Engineer: How does the starting design sit? It is a 94-residue minibinder against a PemK/MazF family toxin from Streptomycetaceae.

Target: MSSTAEYIPHRGDIIQARTGGRKDVWVVVSNDIRNAELDSFLAARVLAAGGTSPTRVTTSAADPLSGFISADHIVTIYRDEVDEKIGTLAPDTASALSRALRVAMP

Starting binder: SEEKAERTIKKAIHRIFEALKFLDLDEEVINYIEERANEVKDYDPEIYNKLMEFVNKLRKIRKMSPEERKKMAKKALKLFKEAFPGYGLSDINQ

Predicted structure:
């Protein structure tokens, strides 16, 4: 059954969501306090291709899926747009993403 | 409800911005925006009309070459800021 009814996003969560009718994969990047208080959160897109760069992080074998997390492709997602939580980033991937976010965001 | 209608408007506005900024012009994305606009037509016809202007722009841009899409999306983002002048600021207050 849908996990969206009671889902509270946490930074580092990997989710599937339909933000434009298409099912895409995202990583939650907004802080947990904001995520708990608002009906929306910020997430970075996960792409199947693209490779590593200062603003793109390649997932590892320790992550629940493979892909490239784009720190410069951040959108607002509403909780009711979430289809399911896939898992959570491995610690090393989350650290790399934090570094990529600092590069991408002023 | 009023709360649902306002959320639907915000979703449509966000998706227009993202489609233009990231050149994510798949027909599914544009159809999603149009569906959200239709849901609020009776609630706020003025917003409906503004949203549909961008749906039409997105469809036109989609038919262009990759180079023309980039140029026209930048122009459309300028018009977006004029049409939705509070965008970005209200997200801070959520």
């Amino acid at each position: 059954m849908s996990s969206t009814a009671e889902y509270i996003p946490h930074r580092g969560d990997i989710i599937q969501a339909r933000t434009g009718g298409r099912k895409d994969v995202w990583v939650v990047v907004s802080n947990d306090i904001r995520n708990a208080e608002l009906d929306s959160f910020l997430a970075a897109r996960v792409l199947a291709a693209g490779g590593t760069s200062p603003t793109r992080v390649t997932t590892s074998a320790a992550d629940p899926l493979s892909g490239f997390i784009s720190a410069d492709h951040i959108v607002t997602i509403y909780r009711d747009e979430v289809d399911e939580k896939i898992g959570t980033l491995a610690p090393d991937t989350a650290s790399a993403l934090s570094r990529a976010l600092r590069v991408a965001m002023p | 409800s009023e709360e649902k209608a306002e959320r639907t408007i915000k979703k449509a506005i966000h998706r227009i911005f993202e489609a233009l900024k990231f050149l994510d012009l798949d027909e599914e994305v544009i159809n999603y925006i149009e569906e959200r606009a239709n849901e609020v037509k009776d609630y706020d016809p003025e917003i409906y009309n503004k949203l549909m202007e961008f749906v039409n722009k997105l469809r036109k841009i989609r038919k262009m070459s990759p180079e023309e899409r980039k140029k026209m999306a930048k122009k459309a983002l300028k018009l977006f800021k004029e049409a939705f002048p509070g965008y970005g600021l209200s997200d801070i207050n959520q």

Analyst: Its first helix lies along target residues H73 to E81, the following loop reaches target R22 and R45, and its second helix meets target T19 and G20. All structures and binding changes here are computed by a structure prediction model, not measured.

Engineer: Binder F22, in the first helix, packs against target H73. What does F22H do?

Analyst: The mutant ranks worse. H22 still touches target H73, so perhaps the smaller, more polar ring packs less effectively.

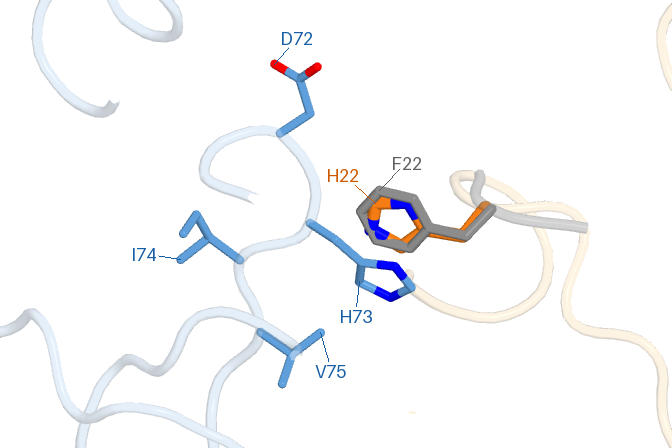
F22H near target H73 and V75, with the old side chain gray, the new one orange and target residues blue. The close-ups each come from a single predicted structure, whose polar contacts are dashed; the discussion ignores those that don't recur across predictions.

Engineer: R15, on the same helix, hydrogen-bonds to the target backbone at T19 and T76 and pairs with target E81. What about R15N?

Analyst: The predicted effect is neutral, so the incumbent stays. N15 keeps only the T19 bond, and the pose shifts. Binder K11 picks up target T19 and an E81 salt bridge, which may offset the losses.

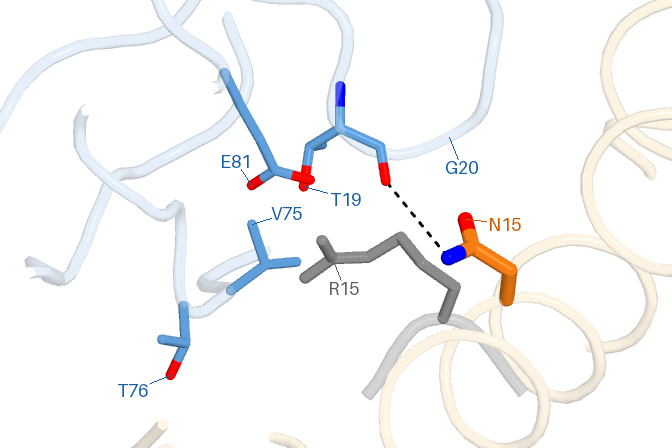
R15N with target T19, T76 and E81.

Engineer: Take R7Q, D26Y and E28R together. R7 pairs with target D39 and packs on Y78, loop residue D26 pairs with target R22, and E28 grazes target G20 and R22.

Analyst: This ranks far worse, with no dependable pose. Removing two salt bridges and putting arginine near target R22 could contribute, but the edits cannot be separated.

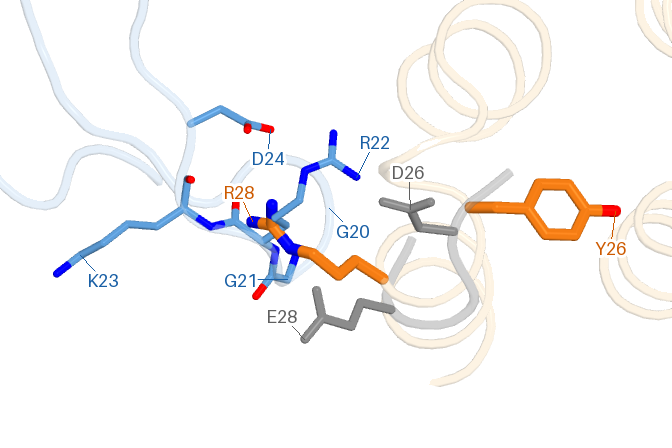
E28R and D26Y laid onto the earlier pose, near target G21 and R22.

Engineer: And R15Q with E28W, changing the arginine that bonds to the target backbone and the second-helix glutamate beside target G20?

Analyst: The modelled interaction gets much weaker, and the binder's placement becomes uncertain. Lost arginine contacts or tryptophan's bulk might be responsible.

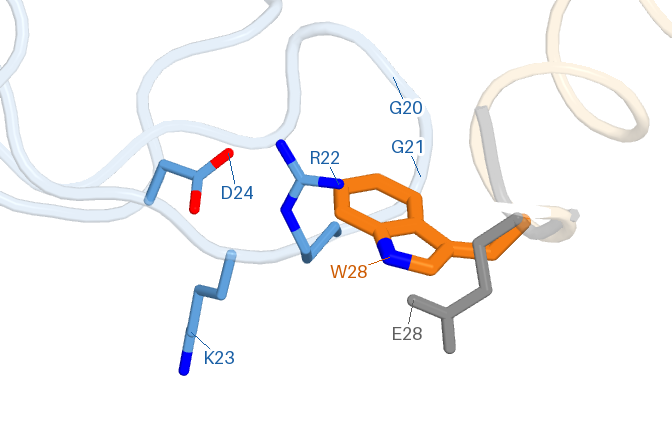
E28W laid onto the earlier pose, beside target G20, G21 and R22.

Engineer: E18, in the first helix, rests on target V75. How does E18D fare?

Analyst: It ranks better and becomes the incumbent. D18 still rests on target V75. The shorter acid may fit more comfortably against that strand, though the contacts show no cause.

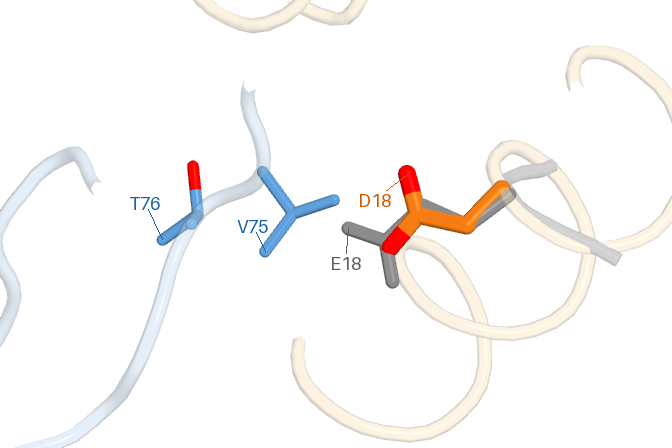
E18D beside target V75 and T76.

Engineer: What about F22Q, D24E and I92F? F22 touches target H73, binder D24 pairs with target R22, and loop residue I92 brushes target L42, I74 and T76.

Analyst: The predicted effect is strongly negative. Q22 adds a bond to the target's D72 backbone and E24 pairs with target R22 and R45, while F92 finds no stable contact. The extra polar contacts may not repay the lost ring at 22, but no edit is isolated.

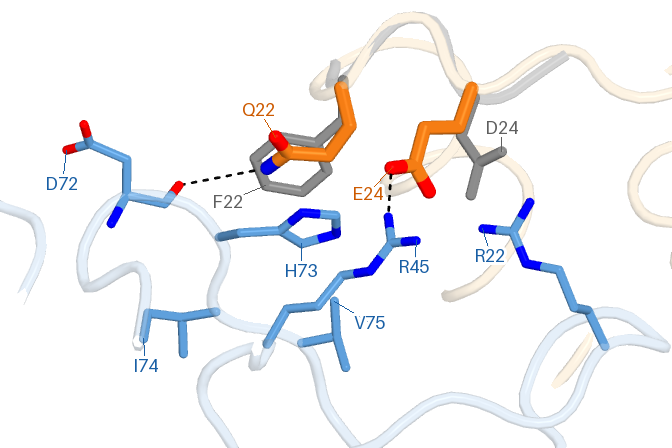
F22Q and D24E with target R22, R45, D72 and H73.

Engineer: Suppose binder D24, with its salt bridge to target R22, changes alone, as D24F.

Analyst: The modelled interaction gets weaker. F24 lies against target R22, R45 and H73 but cannot balance the arginines' charge, which probably matters more than the added packing.

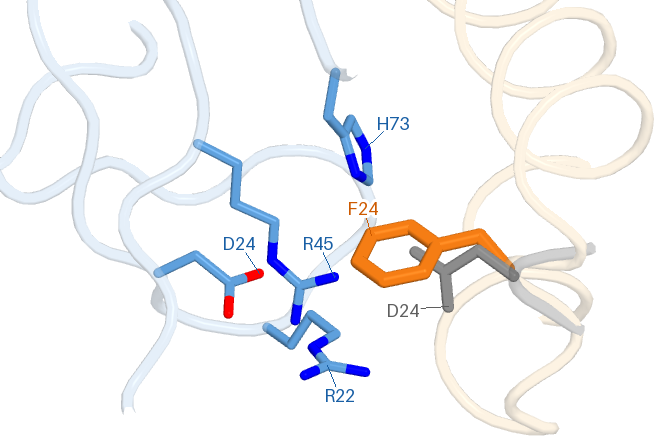
D24F among target R22, R45 and H73.

Engineer: What does R15L do at the position that engages target T19, T76 and E81?

Analyst: That mutant ranks worse. L15 merely packs against target G20, and the pose moves. Binder K11 again reaches target T19, but unlike asparagine, leucine has no side-chain hydrogen bond to offer, which may explain the difference.

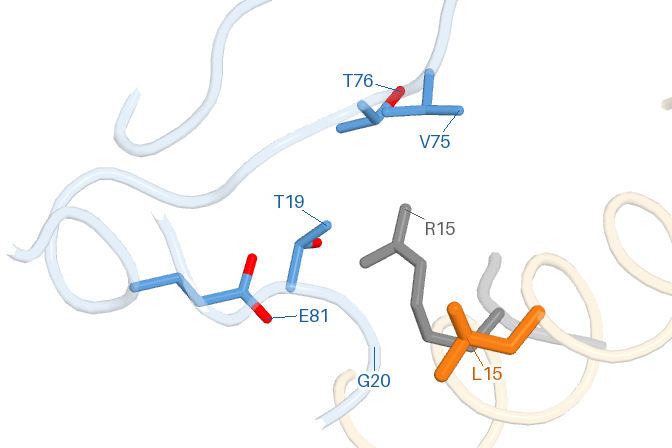
R15L with target T19, G20, T76 and E81.

Engineer: Consider R7H with F22Y. On the first helix, R7 contacts target D39 and Y78, and F22 contacts target H73.

Analyst: The predicted effect is positive, and both edits enter the incumbent. H7 keeps target Y78 and trades the D39 salt bridge for a hydrogen bond to target D80. Y22 packs along target H73, I74 and V75 and bonds to the I74 backbone, while binder I92 settles against I74. Tyrosine plausibly helps by combining a large ring with a hydroxyl, but either edit could supply the gain.

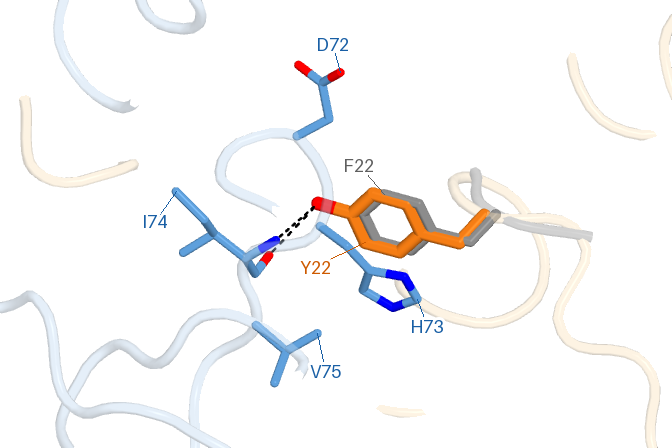
F22Y along target H73, I74 and V75.

Engineer: How about R15E and I92M? R15 pairs with target E81, and I92 now touches target I74.

Analyst: The pair ranks much worse and yields no reliable pose. Repulsion between binder E15 and target E81 is a reasonable guess, although methionine's part is unknown.

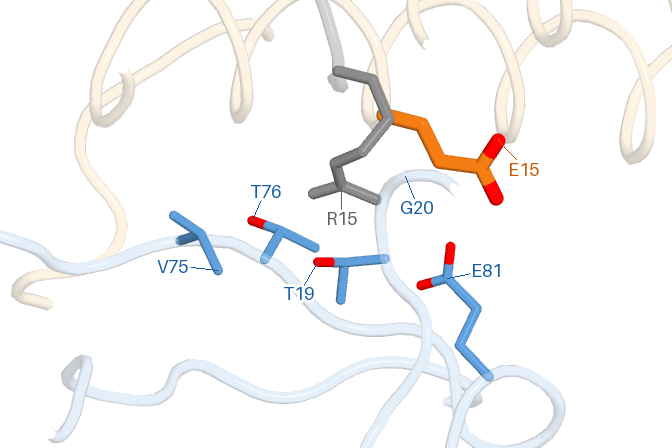
R15E laid onto the earlier pose, near target T19, T76 and E81.

Engineer: D18 sits against target V75. What happens with D18S?

Analyst: The modelled interaction weakens. S18 keeps that contact, and binder V29 even gains a backbone bond to target G20. Aspartate may offer a suitable length and charge, but the contacts leave the preference unexplained.

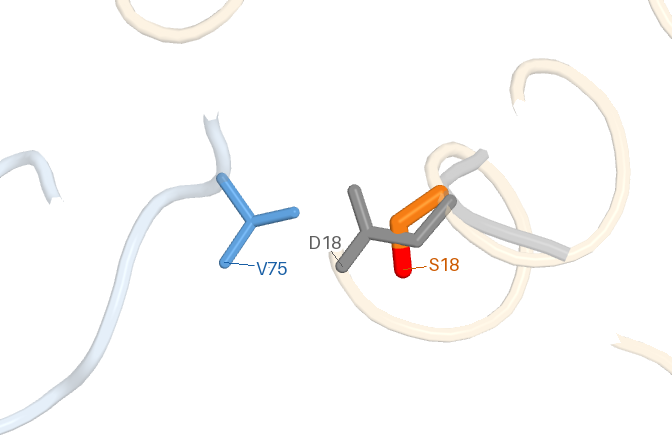
D18S beside target V75.

Engineer: Y32, on the second helix, covers target G20 and G21. What about Y32E?

Analyst: There is a large negative predicted effect, although E32 touches both glycines. Glycines leave backbone exposed, which a flat ring probably covers better than a flexible acid does.

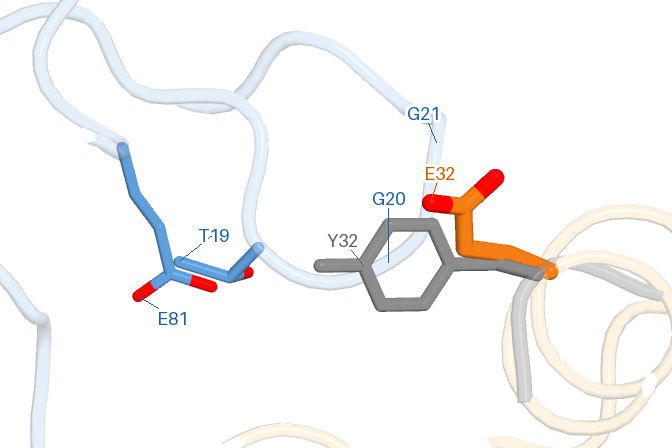
Y32E by target G20, G21 and E81.

Engineer: And D26I with Y32Q, replacing a partner of target R22 and the ring over those glycines?

Analyst: Together they rank far worse, and the model cannot place the binder with confidence. That fits a need for the ring at 32, though D26I may contribute.

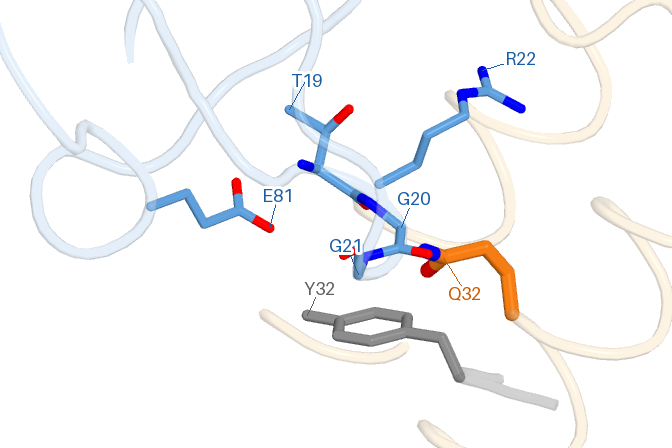
Y32Q laid onto the earlier pose, near target G20, G21 and R22.

Engineer: Near the binder's C terminus, I92 packs against target I74. What does I92V do?

Analyst: The ranking is essentially unchanged, and the incumbent stays. V92 has no persistent target contact, suggesting that this packing contributes little.

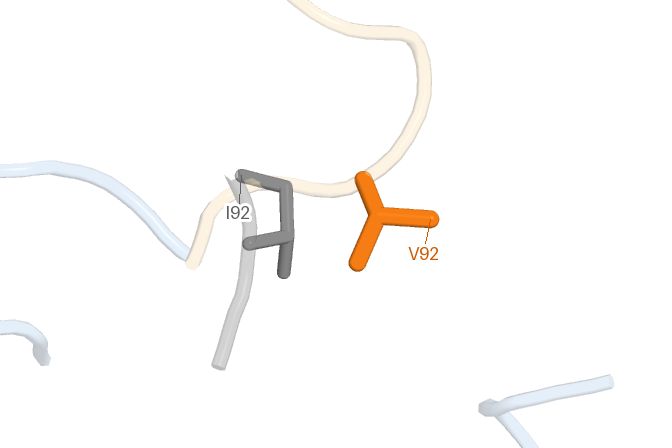
I92V with the old binder laid onto the new pose and no target residue close enough to draw.

Engineer: Take E2K, D26Y and V29L. E2 makes no lasting target contact, D26 pairs with target R22, and V29, in the second helix, skims target G20 and R22.

Analyst: The modelled interaction gets stronger, so all three are carried forward. K2 stays off the target, L29 skims target G20, and Y26 packs against target R22. Binder Y32 loses target G21, and I92 loses target I74. A ring against arginine may replace the salt bridge well, but D26Y also appeared in a much poorer mutant and cannot take sole credit.

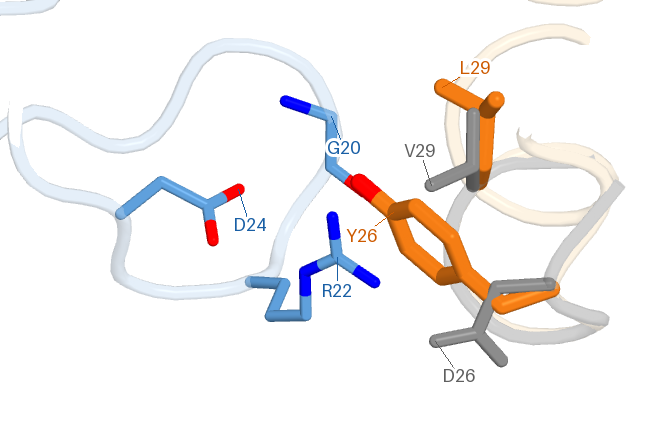
D26Y and V29L near target G20 and R22.

Engineer: What about K11F with D18E? K11 packs on target Y78 and E81 and pairs with target D80, while D18 touches target V75.

Analyst: The predicted effect is sharply negative, with no trustworthy pose. D18E reverses an earlier gain, and K11F removes a positive charge beside two target acids, so both may cost something.

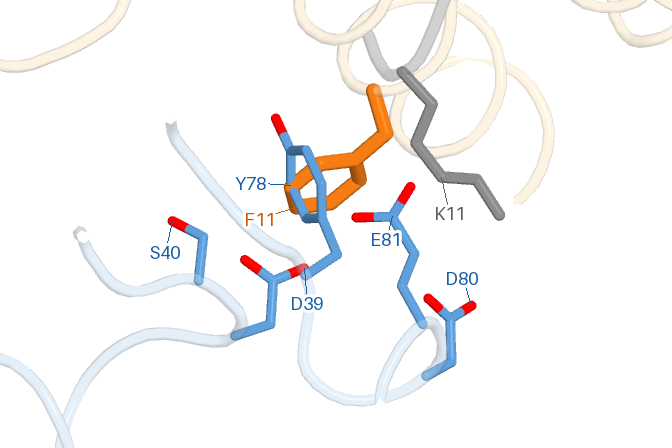
K11F laid onto the earlier pose, near target Y78, D80 and E81.

Engineer: Which design comes out best overall?

Analyst: The one carrying E2K, R7H, E18D, F22Y, D26Y and V29L. It ranks far better than the start, with a confidently predicted interface.

Final binder: SKEKAEHTIKKAIHRIFDALKYLDLYEELINYIEERANEVKDYDPEIYNKLMEFVNKLRKIRKMSPEERKKMAKKALKLFKEAFPGYGLSDINQ

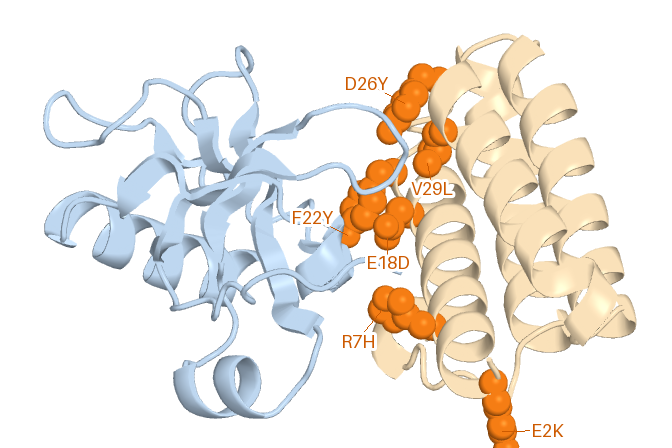
The final complex, with the target pale blue, the binder pale orange and side chains that differ from the start as orange spheres.

Engineer: So what does this target want from a binder?

Analyst: The predictions favor a helix along the target's I74 to Y78 strand, with basic and polar residues facing target D80 and E81. Binder H7, K11 and H14 surround target Y78, though H14 is never varied. Position 15 favors a hydrogen-bond donor to the target's T19 backbone, either arginine or asparagine, and position 18 favors aspartate over glutamate or serine.

They also favor a large ring at binder 22 against target H73, an acid at binder 24 facing target R22 and R45, and tyrosine at binder 32 over the target's glycine loop. H7, Y22 and Y26 have support only in combination with other edits, and the contact at 92 looks dispensable.

The predictions argue against histidine at 22, glutamate at 32, leucine at 15 and phenylalanine at 24. Less certainly, they discourage an acid at 15 or losing the lysine at 11.